Side-chain replacements in a minibinder against an RHH_5 protein

The target is a CopG-like RHH_1 or ribbon-helix-helix domain-containing protein, RHH_5, from Persephonella.

Target sequence: MKGKFIYRFDGEILKQIEDFPDYAISNKGFVYRGLKYGLLPDSYKQFRMKTFKNKKGFHTIQLSNRGKKKLFYVHRLVGEYFVENKEGKKYLVHIDGNKDNNSADNLKWVSSIRKEKKLKKTDKRDILTVSINPEVKEKLFEIAEKKGKTVSSMVEELLKRYLEEEE

Starting binder sequence: MGKLEIEMTEEFLREKTAKELAKRIAFYIKVLKKFLKKKGEPYYEENIKVIAKSIEQISVYLVEALEREEEEEEKNQ

A model of the two together, with the target as the first chain:
Amino acid sequence: MKGKFIYRFDGEILKQIEDFPDYAISNKGFVYRGLKYGLLPDSYKQFRMKTFKNKKGFHTIQLSNRGKKKLFYVHRLVGEYFVENKEGKKYLVHIDGNKDNNSADNLKWVSSIRKEKKLKKTDKRDILTVSINPEVKEKLFEIAEKKGKTVSSMVEELLKRYLEEEE
Amino acid sequence: MGKLEIEMTEEFLREKTAKELAKRIAFYIKVLKKFLKKKGEPYYEENIKVIAKSIEQISVYLVEALEREEEEEEKNQ
Repeated sequence: MKGKFIYRFDGEILKQIEDFPDYAISNKGFVYRGLKYGLLPDSYKQFRMKTFKNKKGFHTIQLSNRGKKKLFYVHRLVGEYFVENKEGKKYLVHIDGNKDNNSADNLKWVSSIRKEKKLKKTDKRDILTVSINPEVKEKLFEIAEKKGKTVSSMVEELLKRYLEEEE
Repeated sequence: MGKLEIEMTEEFLREKTAKELAKRIAFYIKVLKKFLKKKGEPYYEENIKVIAKSIEQISVYLVEALEREEEEEEKNQ
């Protein structure tokens, strides 16, 4: 977990953001500006910054340091500073599914993103060409005929189930 | 009033110049003066001690930074 300068007050923990020293991230999912030296305890909440939701519902914020600008995901800042990741897992998810709740206790590191996003329904069809065992192919055609389905639709259904299991 | 905690790592303090550390001390003196007016509030004595210890810690590194910067100036002459 990151954090070389830590300020704790009234149950909230703030850590100065590396390379962006005027800003801090809190364990409650807030970003504060004006924090280079620390905060007065009764006024620091007025320096809470507005975040912006992207089209996937994640909160983002642009921070700057001497003209250098960088876009951050708020949940990733909270995760890197406040959520232990001993195994180096790649993805961070919201435990309750609420992307507006970026508190550290609502975040966990995972190896893969579960299938909370359904495969998009699309009007476009595309072609996948594969080489398969001829006996498997023949069996698929027999089953499809018995069920009154096309082989394409049956294969697509099976592949969709496989993708769901890989969550 | 809640409990105050301040943590500055050795790495964080060692990377600061004497000027930056002096400015940080000045800020914490302002914070200390504000907290001294809060006698009777919860955690009063604990919070004042935290601020005072932070000033003490920064002062140790201020002396170190002054010595380092003086040595660097001698090498450049």

All structures and effects described here are a model's predictions and have not been verified by experiment.

With the starting binder as the reference, what happens with asparagine in place of its Tyr28 and valine in place of its Phe35? Predicted affinity decreases sharply. In the reference's second helix, Tyr28 hydrogen-bonds to the backbone of target Tyr37, and Phe35 rests on target Pro41. The variant cannot be placed reliably, perhaps because shrinking both residues removes too much surface.

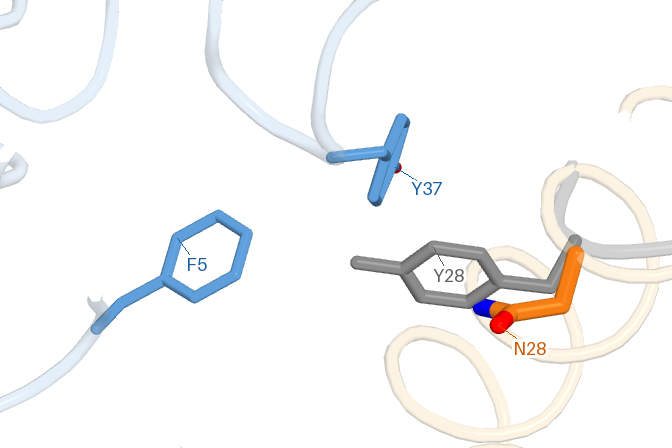
Asparagine in place of binder Tyr28, overlaid on the reference pose near target Phe5 and Tyr37, with the old side chain gray, the new one orange and target residues blue. Throughout, dashed lines are the polar contacts of just the one model drawn; the text follows the consensus of the predictions, so the two can differ.

How does the binder fare with serine in place of Leu4 and arginine in place of Phe12? Computed binding goes far down. Leu4, in a loop, touches target Tyr7 and Phe9, while Phe12, in the first helix, lies against target Lys4 and Phe5. No dependable pose remains. Both replacements put polar groups at greasy contacts, and either could be responsible.

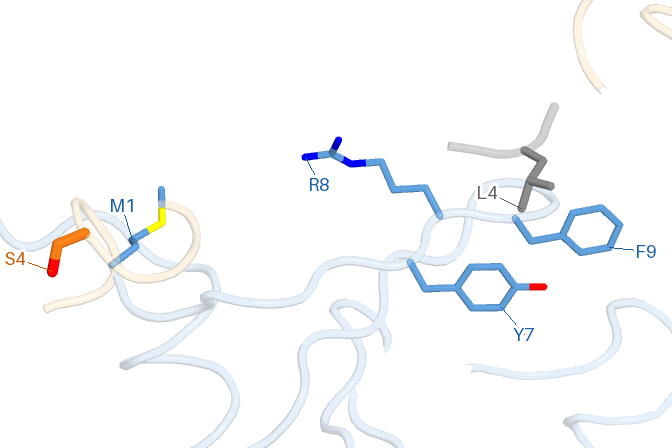
Serine in place of binder Leu4, overlaid on the reference pose near target Met1, Tyr7, Arg8 and Phe9.

What about tryptophan in place of Glu5 and tyrosine in place of Glu15? Predicted affinity decreases greatly. The binder's strand residue Glu5 pairs backbones and forms a salt bridge with target Arg8, and its Glu15 grazes target Lys4. Bulky rings may suit these positive neighbors poorly, but the variant's position is too uncertain to tell.

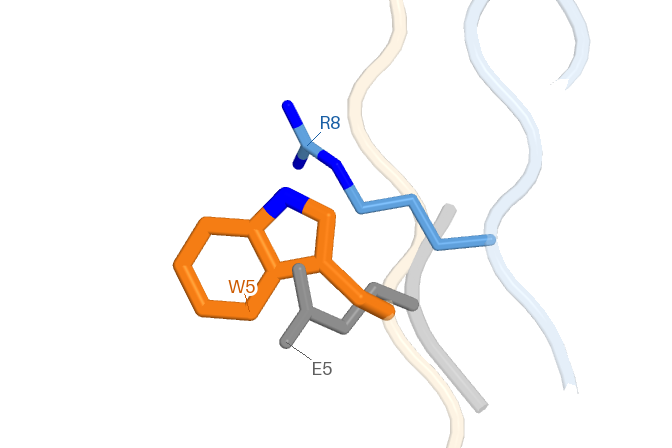
Tryptophan in place of binder Glu5, overlaid on the reference pose beside target Arg8.

What follows from lysine in place of Glu11 and phenylalanine in place of Tyr28? Computed binding goes down steeply, and no trustworthy pose emerges. Binder Glu11 forms a salt bridge with target Lys4, which a lysine would probably repel. Phenylalanine also lacks the hydroxyl for bonding to target Tyr37, and this step cannot separate the two effects.

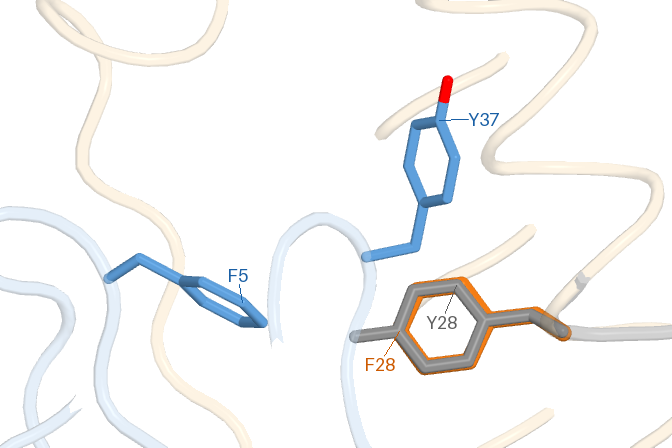
Phenylalanine in place of binder Tyr28, overlaid on the reference pose near target Phe5 and Tyr37.

What does glutamine in place of Leu4 do alone? Predicted affinity again decreases sharply. The leucine sits against target Tyr7 and Phe9, whereas the variant finds no convincing placement. Since glutamine is similar in size but polar, the position appears to need a hydrophobic side chain.

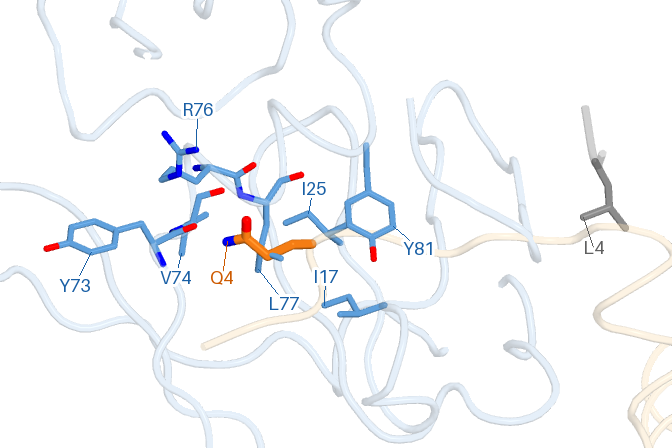
Glutamine in place of binder Leu4, overlaid on the reference pose, with target residues including Ile17, Ile25 and Tyr73.

How do arginine in place of Lys38 and tyrosine in place of Ile51 affect the design? Computed binding goes up, making this the reference. The binder's loop residue Lys38 only brushes target Asp42, but arginine forms a salt bridge with it. In the third helix, Ile51 has no lasting target contact, while tyrosine just reaches target Tyr7 and Leu39. The extra reach of either could help.

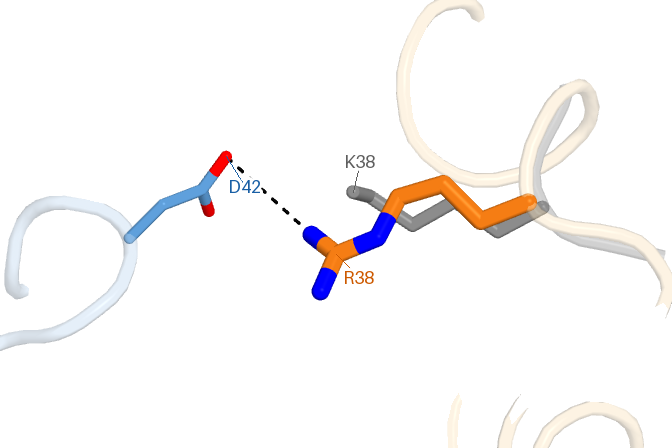
Arginine in place of binder Lys38 beside target Asp42, with the old binder overlaid on the new pose.

On this background, what comes of phenylalanine in place of Tyr28 alone? Predicted affinity increases, and the replacement is kept. The tyrosine touches target Tyr37 and bonds to its backbone; phenylalanine settles against target Phe5 instead. That hydrophobic contact seems worth more than the hydrogen bond. It also points to binder Lys11 as the earlier problem, although the background has changed.

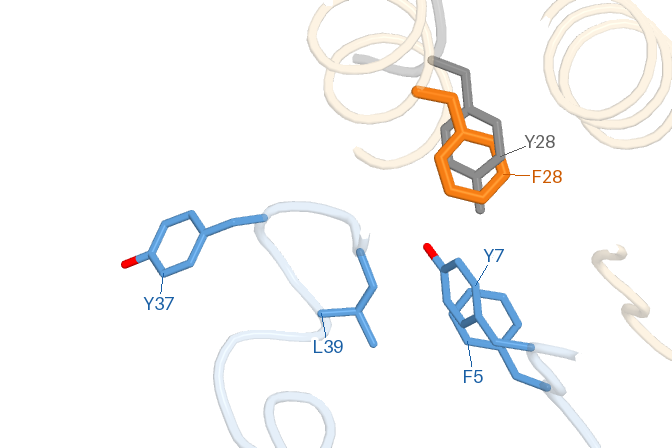
Phenylalanine in place of binder Tyr28, among target Phe5, Tyr7, Tyr37 and Leu39.

What is the effect of asparagine in place of Leu4 with arginine in place of Glu5? Computed binding goes far down. The reference holds Leu4 against target Phe9 and Glu5 against target Arg8, but the variant has no reliable pose. Another polar residue at binder position 4 could explain this, though charge repulsion at position 5 might contribute.

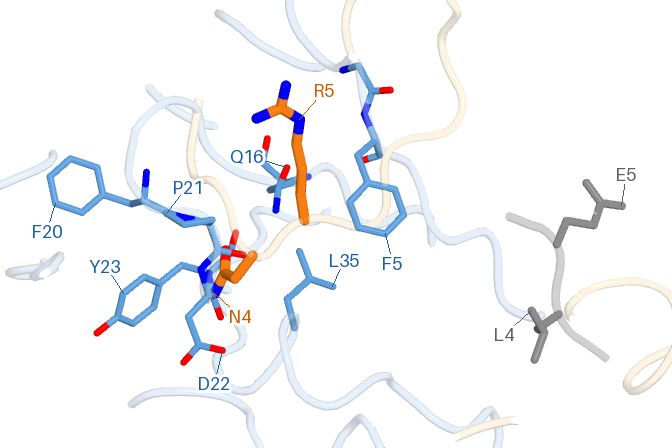
Asparagine in place of binder Leu4 and arginine in place of Glu5, overlaid on the reference pose, with target residues including Lys4, Phe5 and Gln16.

Where do glutamate in place of Lys19 and leucine in place of Phe35 lead? Predicted affinity increases, and both enter the reference. Binder position 19, in the second helix, makes no persistent target contact either way. Phe35 touches target Leu40 and Pro41, and leucine keeps only Leu40. These contacts do not explain the gain.

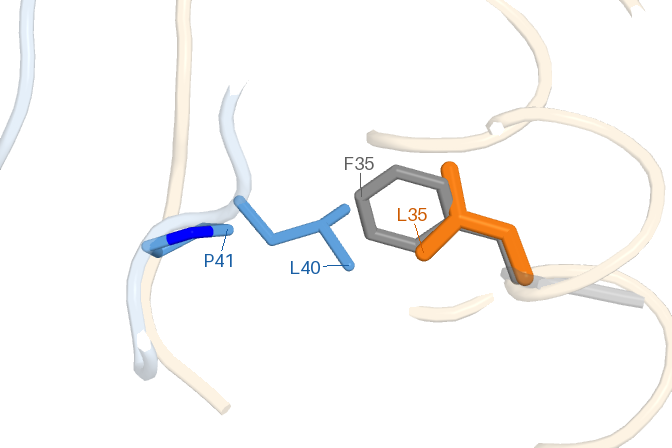
Leucine in place of binder Phe35, near target Leu40 and Pro41.

What happens with lysine in place of Arg24? Computed binding is essentially unchanged, so arginine stays. From the second helix, it lies against target Phe5 and Lys36 and hydrogen-bonds to the latter's backbone. Lysine merely skims both, while binder Thr9 gains a bond to the backbone of target Lys4, which may compensate.

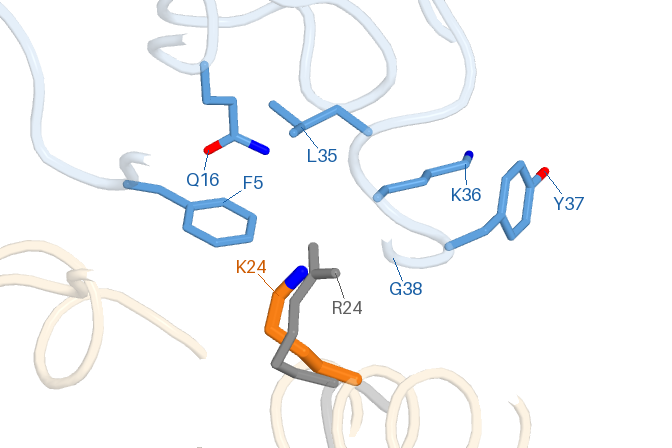
Lysine in place of binder Arg24, near target Phe5, Lys36 and Tyr37.

How does the design respond to leucine in place of Glu7 and isoleucine in place of Tyr51? Predicted affinity decreases greatly. Leucine preserves the binder strand's pairing with target Ile6 but loses glutamate's salt bridge to target Arg8. Tyr51 by now hydrogen-bonds to target Tyr7 and the backbone of Leu39, which isoleucine cannot do. Either loss could matter.

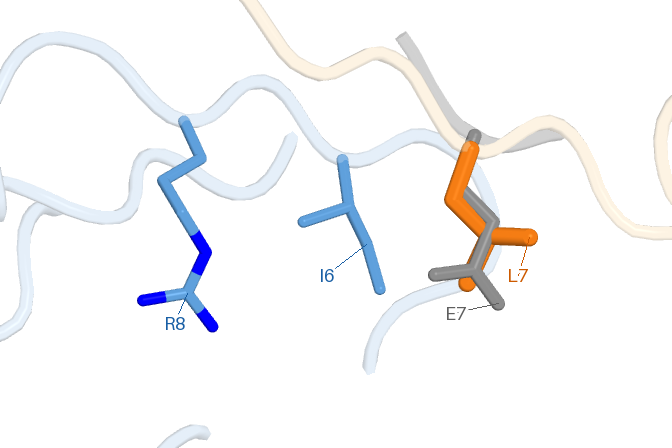
Leucine in place of binder Glu7, beside target Ile6 and Arg8.

What about aspartate in place of Arg24 and glycine in place of Tyr51? Computed binding goes down sharply. Neither new residue stays in touch with the target, and binder Phe27 shifts from target Tyr37 to Leu35. New bonds from binder Lys34 to the backbone of target Tyr37 and Gly38 apparently cannot offset the losses.

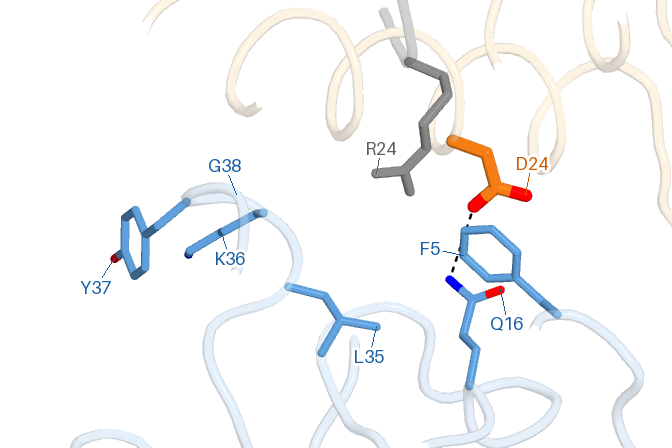
Aspartate in place of binder Arg24, near target Phe5, Lys36 and Tyr37.

What results from aspartate in place of Glu7 and glutamine in place of Glu11? Predicted affinity decreases by a wide margin. Aspartate keeps the backbone pairing and the bridge to target Arg8, but no longer packs against target Ile6. Glutamine touches target Lys4 without a salt bridge, and binder Arg24 loses its bond to target Lys36. Side-chain length and charge may both count.

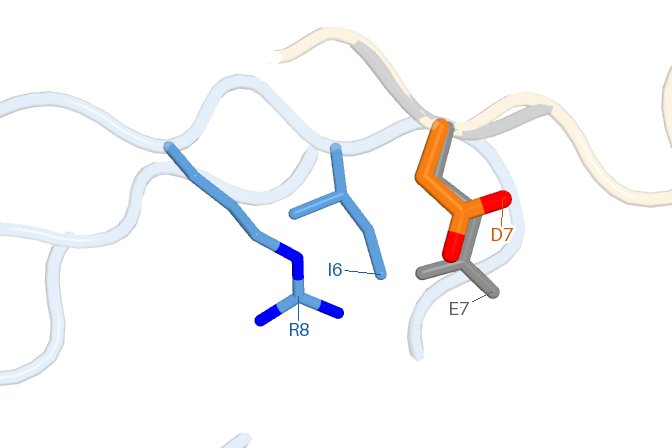
Aspartate in place of binder Glu7, beside target Ile6 and Arg8.

How do aspartate in place of Glu41 and histidine in place of Tyr51 compare with the reference? Computed binding goes far down. Either acid at binder loop position 41 sits near the like charge of target Asp42. Histidine loses tyrosine's hydrogen bonds and only grazes target Leu40, making it the likelier cause. The bond from binder Arg24 disappears too.

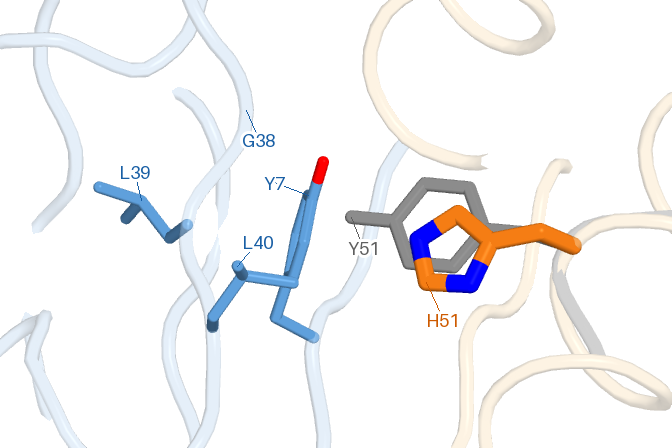
Histidine in place of binder Tyr51, near target Tyr7, Leu39 and Leu40.

What do arginine in place of Glu5 and tyrosine in place of Phe12 bring? Predicted affinity holds about level, and the reference stands. Arginine stops packing against target Arg8 but keeps the backbone pairing, and tyrosine preserves the contacts with target Lys4 and Phe5. This suggests that Asn4 was the main trouble when binder Arg5 appeared before.

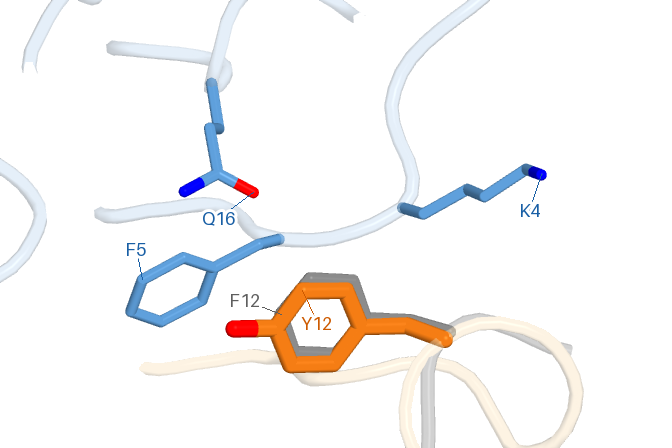
Tyrosine in place of binder Phe12, near target Lys4, Phe5 and Gln16.

What does isoleucine in place of Tyr51 do by itself? Computed binding goes down steeply. The hydrogen bonds to target Tyr7 and Leu39 vanish, as does binder Arg24's bond, despite new contacts from binder Lys34. Tyrosine's long reach and hydroxyl probably anchor this region, consistent with the glycine and histidine results.

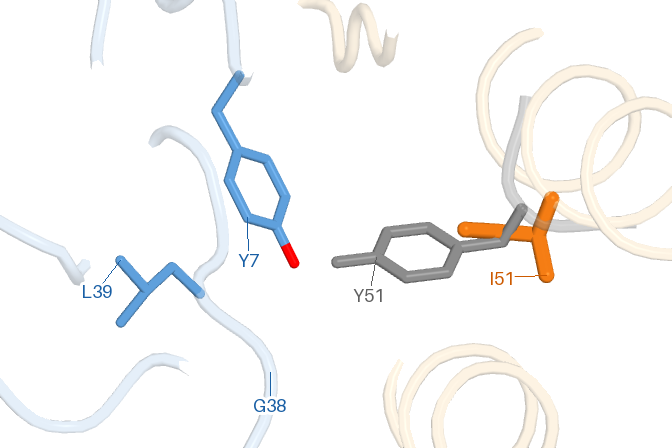
Isoleucine in place of binder Tyr51, near target Tyr7, Gly38 and Leu39.

What is the outcome with tryptophan in place of Glu7? Predicted affinity decreases sharply. Backbone pairing and packing with target Ile6 survive, but the salt bridge to target Arg8 does not. Taken with the leucine and aspartate variants, this suggests that glutamate suits the site by supplying both charge and packing.

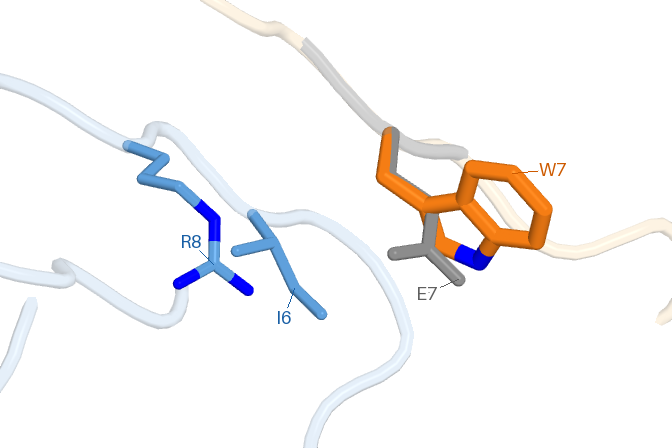
Tryptophan in place of binder Glu7, beside target Ile6 and Arg8.

The best design overall carries Glu19, Phe28, Leu35, Arg38 and Tyr51. Its interface is modelled with confidence, and its predicted affinity is far above that of the starting binder.

Final binder sequence: MGKLEIEMTEEFLREKTAEELAKRIAFFIKVLKKLLKRKGEPYYEENIKVYAKSIEQISVYLVEALEREEEEEEKNQ

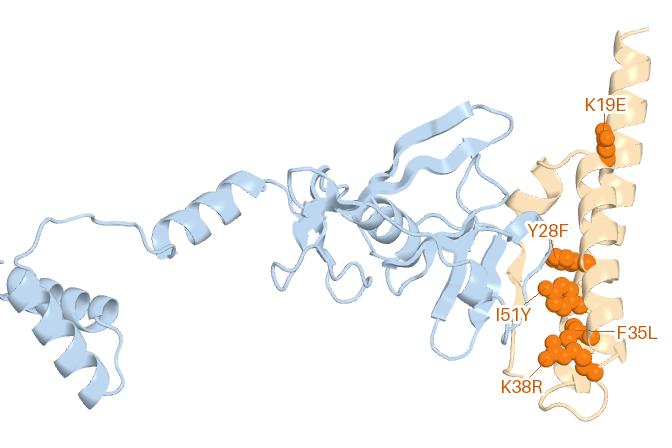
The final complex, with the target pale blue, the binder pale orange and side chains that differ from the start as orange spheres.

The predictions favor a binder whose residues 5 to 9 pair backbones with target Arg8, Ile6 and Lys4. They favor glutamate at binder positions 7 and 11, facing target Arg8 and Lys4, although position 11 was never changed alone. The preferred hydrophobic contacts are binder Leu4 against target Phe9, an aromatic residue at 12 and phenylalanine at 28 against target Phe5, and leucine at 35 against target Leu40.

Along the target's stretch from Lys36 to Asp42, the predictions favor arginine or lysine at binder position 24, arginine at 38 and especially tyrosine at 51, which also bonds to target Tyr7. The cases for Leu35 and Arg38 rest on paired replacements. The changes to avoid, on these predictions, are a polar residue at binder position 4, loss of tyrosine at 51, and removal of the negative charge at 7 and probably at 11.